Scientist: Which surface does this minibinder cover on its target, the Myb-like domain of the Arabidopsis thaliana trihelix transcription factor ASR3?

The target is: RWTRQEILVLIQGKRVAENRVRRGRAAGMALGSGQMEPKWASVSSYCKRHGVNRGPVQCRKRWSNLA

The 86-residue starting binder is: SFLDASSDDDLGGLSREDARIAILTARVLFDGAPDMPRARREFERLVAEGEYGEAIDVFAETYPPRHPSEVPPEMLEILRTFRANQ

Predicted structure:
Amino acid sequence: RWTRQEILVLIQGKRVAENRVRRGRAAGMALGSGQMEPKWASVSSYCKRHGVNRGPVQCRKRWSNLA
Amino acid sequence: SFLDASSDDDLGGLSREDARIAILTARVLFDGAPDMPRARREFERLVAEGEYGEAIDVFAETYPPRHPSEVPPEMLEILRTFRANQ
């Protein structure tokens, strides 16, 4: 079960990963992506750096339950 | 999920993705702050009605003044953009 603090880290990681996709799209490499689908490995890496030991599948599943 | 609809109505000038992030973050923070039940109730009412910009405004005017150190940096960035658009 995810704690409240772990969920905050997940949300932060999702946004940081989305910002990386946006910057790549601005450089013209990512075509027509209206869906801001981050690499969940990047979100998981963010979580782990912030003390939340959750894998990419766990992060994606938890996010889908929030959103 | 919420904000998946085709309407970009009142998002307070935020992108759909940033509005989603802001609402989810605010909900988690309000859920952890029993000292402001009226603000939490108003926030949730506005979200349920699809008044997302007004919901973000309720959060911005109530939570950070009381719990400034608890607001994540990414949320502070979104709130700066939100305020700049007002």
């Amino acid at each position: 079960r995810w704690t409240r603090q772990e969920i905050l880290v997940l949300i932060q990681g999702k946004r940081v990963a989305e910002n990386r996709v946006r910057r790549g799209r601005a450089a013209g490499m990512a075509l027509g992506s209206g869906q801001m689908e981050p690499k969940w490995a990047s979100v998981s890496s963010y979580c782990k750096r912030h003390g939340v030991n959750r894998g990419p599948v766990q992060c994606r599943k938890r996010w889908s339950n929030l959103a | 999920s919420f904000l998946d609809a085709s309407s970009d109505d009142d998002l307070g000038g935020l992108s759909r993705e940033d509005a989603r992030i802001a609402i989810l973050t605010a909900r988690v923070l309000f859920d952890g702050a029993p000292d402001m039940p009226r603000a939490r109730r108003e926030f949730e009412r506005l979200v349920a009605e699809g008044e997302y910009g007004e919901a973000i405004d309720v959060f911005a005017e109530t939570y950070p003044p009381r719990h400034p150190s608890e607001v994540p940096p990414e949320m502070l960035e979104i709130l700066r953009t939100f305020r700049a658009n007002q």

Colleague: A helical face where the target's hydrophobic L8, I11, W63 and L66 lie among polar R4, Q12 and R15. Binder helix 1 covers the hydrophobic patch, while helix 4 sits by target Q12 and R15. Nothing here is assayed: all structures and binding effects are a model's predictions.

Scientist: What does F2R/P72L/E74L do to the binder?

Colleague: Computed binding goes down sharply. Binder P72, in a loop, and E74, on helix 4, originally rest against target Q12, while F2 grazes target A67. The new design cannot be placed reliably, so contacts cannot explain the loss.

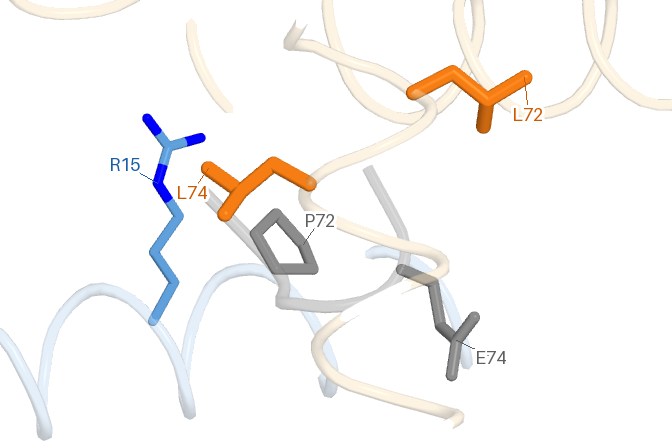
P72L/E74L near target R15, with the old binder overlaid on the new pose, old side chains gray, new ones orange and target residues blue. The close-ups each come from a single predicted structure, whose polar contacts are dashed; the text counts only contacts that most of the models share.

Scientist: And F2L/A33S/A48R?

Colleague: It is predicted to bind more weakly than the start. Loop residue S33 only brushes target R4, and L2 and R48 make no lasting contact. Elsewhere, new bonds form to target R4, but binder E77 loses its salt bridge to target R15, which may outweigh them.

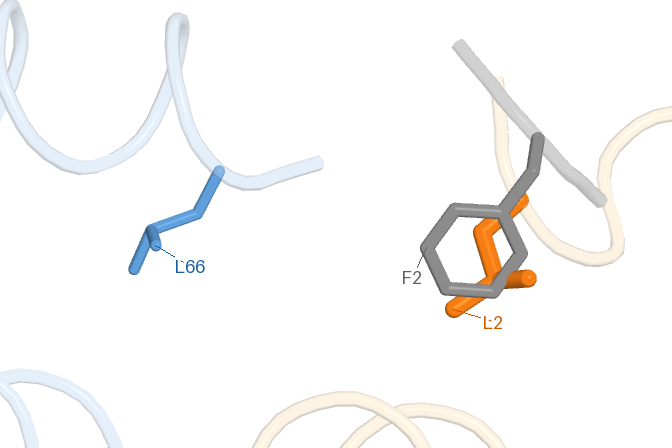
F2L beside target L66.

Scientist: What about E42R/E54R?

Colleague: Computed binding goes up, making this the current lead. These positions, on helices 2 and 3, have no steady target contact before or after, so the interface offers no explanation.

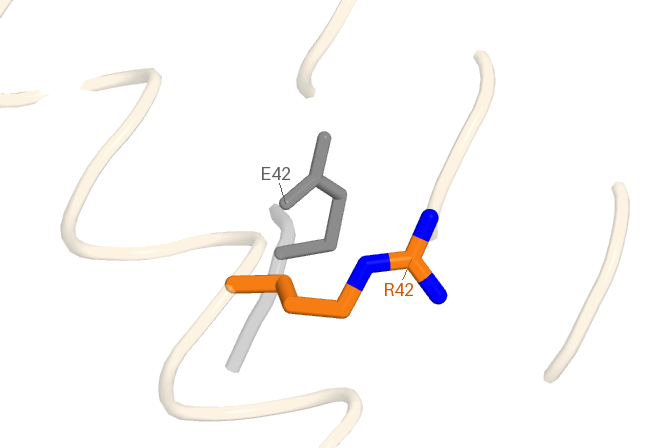
E42R, with no target residue close enough to draw.

Scientist: Suppose that lead takes D8S/L24V/G32S.

Colleague: It is predicted to bind more tightly, and all three replacements carry forward. On helix 1, the smaller V24 keeps leucine's contacts with target W63, L66 and A67 and adds I11. S32 hydrogen-bonds to target R4, which glycine hardly reaches, while S8 stays off the interface. A snugger fit and the new bond plausibly help, though neither is isolated.

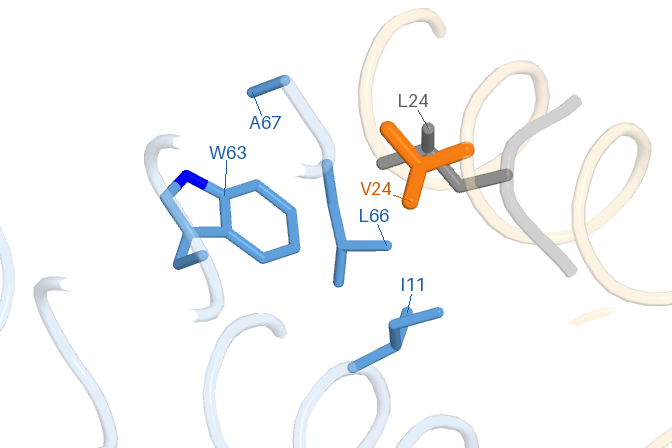
L24V among target I11, W63, L66 and A67.

Scientist: How does F2L/I21L/E74H fare?

Colleague: Computed binding goes up, and this becomes the current lead. H74 keeps glutamate's contact with target Q12 and also reaches I11, perhaps because a ring suits that hydrophobic edge. L21, on helix 1, retains target I11, R15 and W63 but leaves K14, and L2 still meets target A67. The gain belongs to the set.

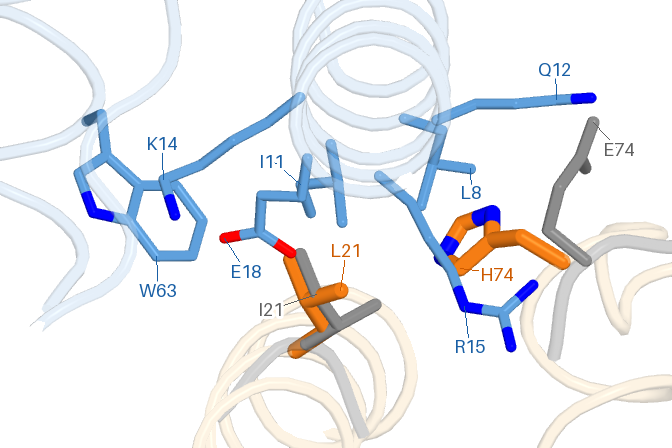
I21L/E74H with target I11, Q12, R15 and W63.

Scientist: What happens with H74E/I78L?

Colleague: Computed binding goes down steeply. E74 hydrogen-bonds to target Q12 but gives up I11, while L78, also on helix 4, still meets target R15. Binder L21 loses target I11 too, and binder D18 shifts its salt bridge from target R15 to R22, suggesting that helix 1 is disturbed.

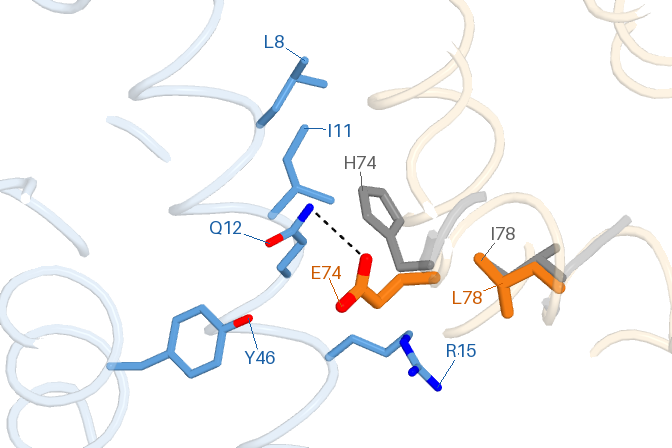
H74E/I78L near target I11, Q12 and R15.

Scientist: And S32D/R38E/H74E?

Colleague: This design is predicted to bind far more weakly. D32 makes a salt bridge with target R4 in place of serine's hydrogen bond, and E38 stays clear. However, binder positions 21 and 74 lose target I11, and L29 loses target L8. Charge pairing apparently cannot make up for that hydrophobic contact.

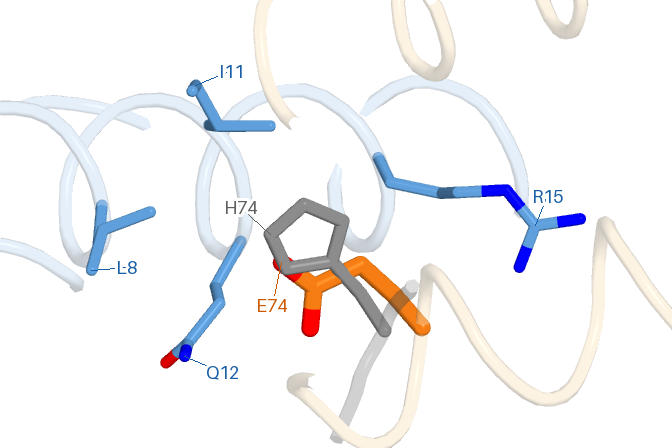
H74E near target L8, I11, Q12 and R15.

Scientist: What comes of E17Y/L29W/H74N?

Colleague: Computed binding goes down a long way. In the current lead, E17 meets target E18, L29 meets target L8, and H74 spans target I11 and Q12. Bulky aromatics might crowd helix 1, but without a dependable pose that is conjecture.

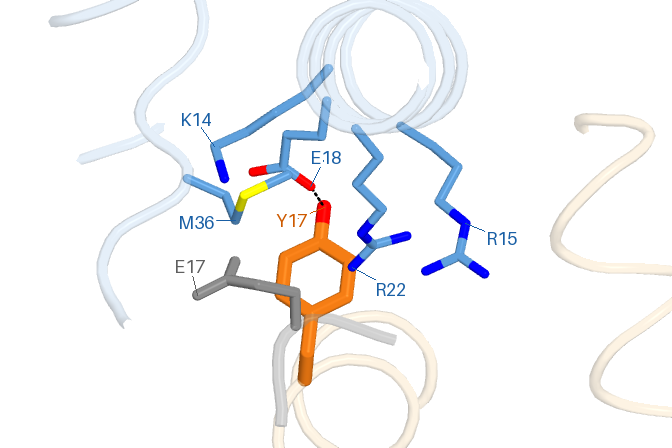
E17Y near target K14, R15, E18 and R22.

Scientist: How about L2W/E17L/P73Q?

Colleague: Computed binding is essentially unchanged, so the current lead stays. L17 touches target E18 as glutamate does, W2 leaves target A67, and Q73 loses proline's faint contact with target Q12. These positions seem tolerant, although a new hydrogen bond from binder H74 to target Q12 could be compensating.

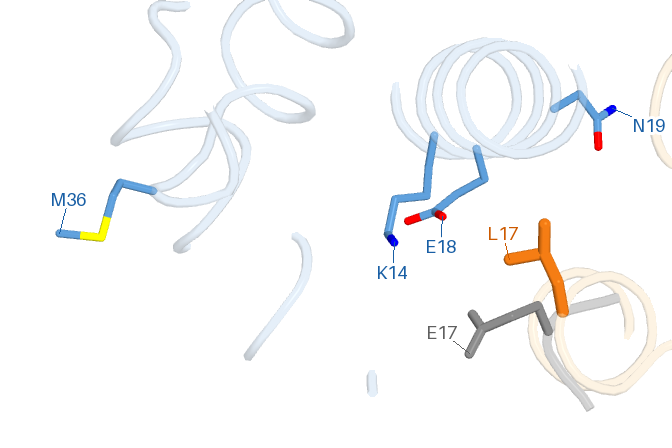
E17L near target K14, E18 and N19.

Scientist: And V24W/I78V?

Colleague: It is predicted to bind much more weakly. W24 keeps target W63 and A67 but loses I11 and L66, as though too large for valine's niche. The shorter V78 scarcely reaches target R15. Either could contribute.

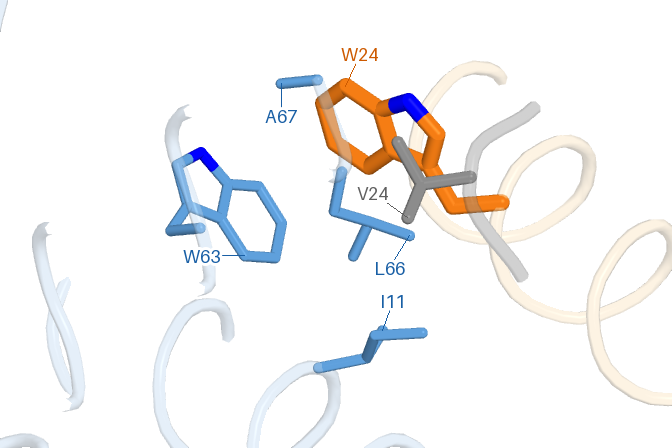
V24W among target I11, W63, L66 and A67.

Scientist: What does V28L/P73Q give?

Colleague: Computed binding holds level. On helix 1, the longer L28 keeps target L8 and adds R4 and I7, while Q73 only skims target Q12. Binder L29 loses target L8 and S32 loses its bond to target R4, so gains and losses may cancel.

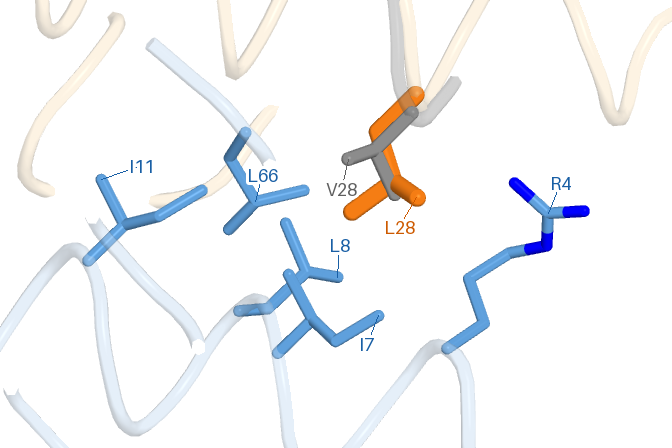
V28L beside target R4, I7 and L8.

Scientist: What about L21I/T25F/H74E?

Colleague: It is predicted to bind about as tightly as the current lead. On helix 1, F25 lies against target L8, I11 and Q12, where threonine makes little contact, and I21 regains target K14. E74 leaves target I11 and forms a salt bridge to R15, as binder E77 loses its own. Phenylalanine may make up for the missing histidine.

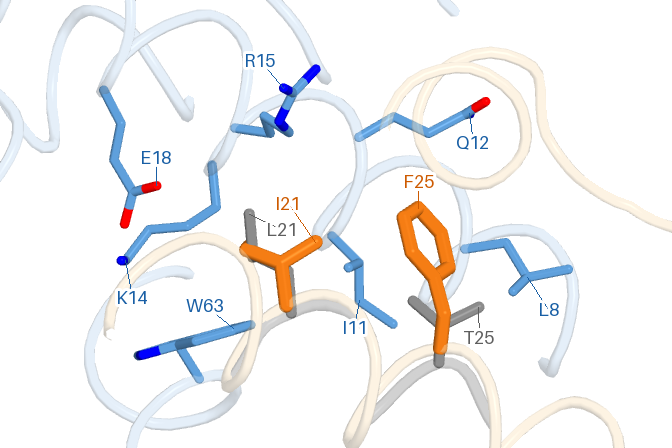
L21I/T25F with target L8, I11, Q12, R15 and W63.

Scientist: And L29I/S32Y?

Colleague: Computed binding goes down heavily. I29 lacks leucine's contact with target L8, and Y32 leans on target R4 without serine's hydrogen bond. Binder L21 also loses target I11, so the altered branching and added bulk may unseat helix 1.

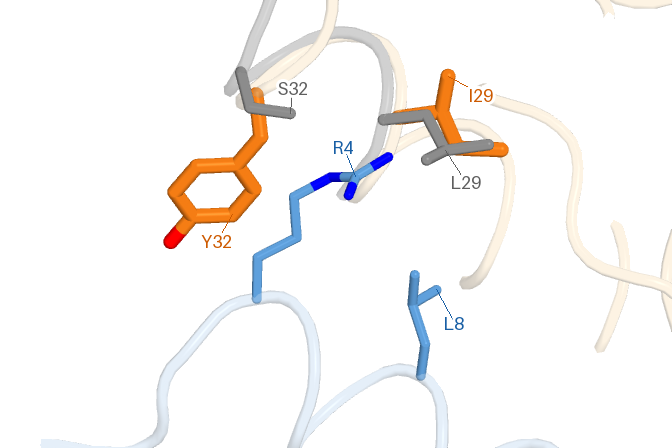
L29I/S32Y beside target R4 and L8.

Scientist: How does V24L/T25S/H74E compare?

Colleague: Computed binding hardly moves. L24 keeps target I11 and W63 but loses L66 and A67, S25 remains marginal, and E74 retains only target Q12. A new salt bridge from binder R20 to target E18 may compensate. Evidently H74E does not always bring a predicted loss.

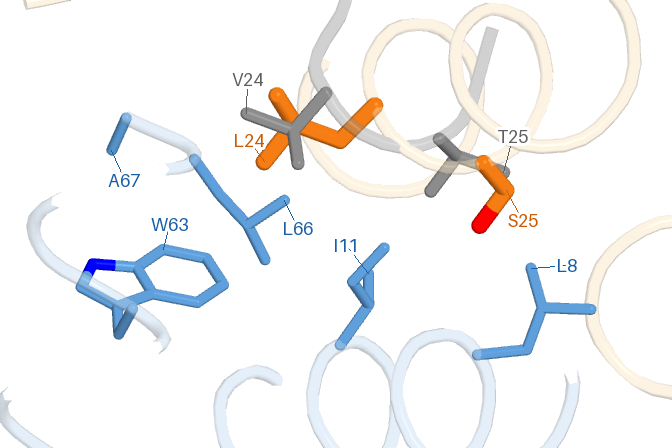
V24L/T25S near target L8, I11, W63 and L66.

Scientist: What about L21I/E44R/P73E?

Colleague: Predicted binding stays about the same. I21 keeps target R15 but loses I11 and W63, R44 is off the interface, and E73 just grazes target Q12. Binder R27 gains a hydrogen bond to the backbone of target L66, possibly offsetting the loss.

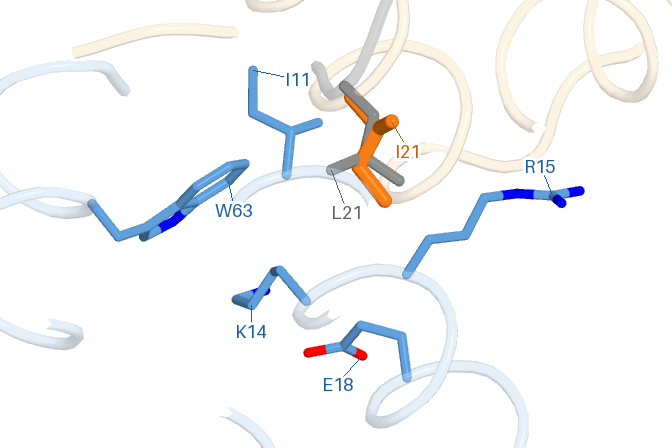
L21I near target I11, R15 and W63.

Scientist: And L29V/I78L?

Colleague: Computed binding goes down. The shorter V29 no longer reaches target L8, and L78 comes away from target R15. Binder D18 and L21 also lose target R15 and I11 respectively, suggesting that side-chain shape matters here as well as hydrophobicity.

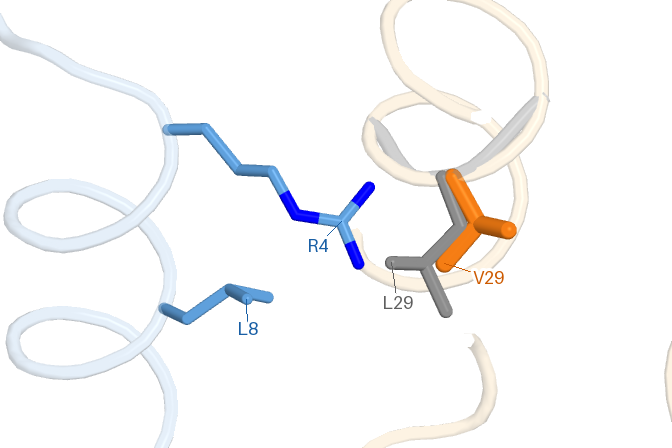
L29V beside target R4 and L8.

Scientist: What follows from E17D/V24A/I78L?

Colleague: The design is predicted to bind more weakly. D17 brings its negative charge close to target E18, A24 loses target A67, and L78 only brushes target R15, which also loses its bridge to binder D18. Repulsion and thinner packing could both contribute.

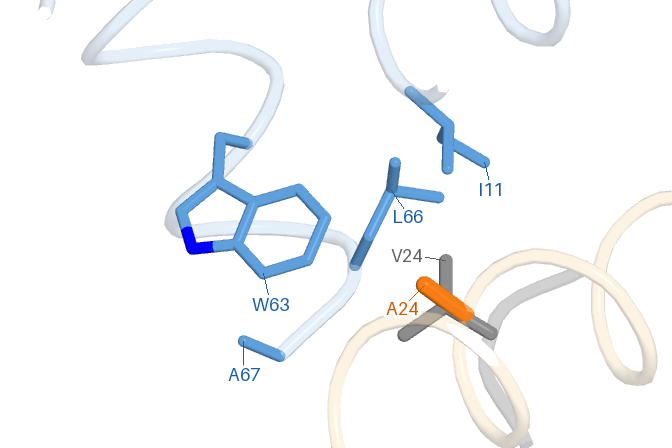
V24A among target I11, W63, L66 and A67.

Scientist: And L2M/E17M/L29M?

Colleague: Computed binding goes down. The methionines keep their predecessors' partners, target A67, E18 and L8. Yet binder D18 switches from target R15 to R22, L21 loses target I11, and R20 loses target W63, so the cost may be indirect.

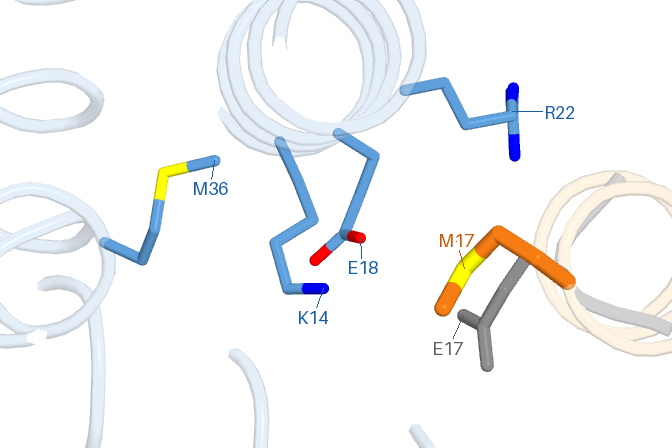
E17M near target K14, E18 and R22.

Scientist: Which design is best overall?

Colleague: The one combining E42R/E54R, D8S/L24V/G32S and F2L/I21L/E74H. It is predicted to bind far more tightly than the start, with a confidently modelled interface.

Its sequence is: SLLDASSSDDLGGLSREDARLAIVTARVLFDSAPDMPRARRRFERLVAEGEYGRAIDVFAETYPPRHPSEVPPHMLEILRTFRANQ

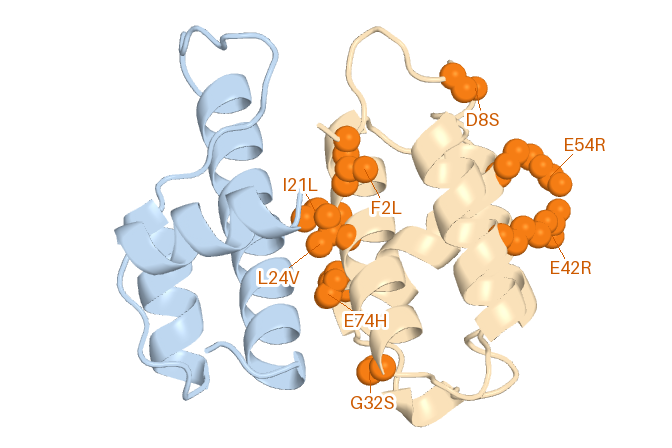
The final complex, with the target pale blue, the binder pale orange and side chains that differ from the start as orange spheres.

Scientist: So what does this target want from a binder?

Colleague: The predictions favor medium-sized aliphatic side chains along helix 1: L21 and V24 over target I11 and W63, and V28 and L29 against target L8. Around them, they favor a small hydrogen-bonding S32 and acidic E70 at target R4, H74 beside target I11 and Q12, and acidic D18 and E77 with hydrophobic I78 at target R15.

They disfavor designs with bulky aromatics at binder positions 24, 29 or 32. Every design that replaces L29 or I78, or breaks the bridge from D18 to target R15, is predicted to bind more weakly. Since replacements come in groups, these preferences are inferences, but they favor preserving the hydrophobic fit over adding contacts at its expense.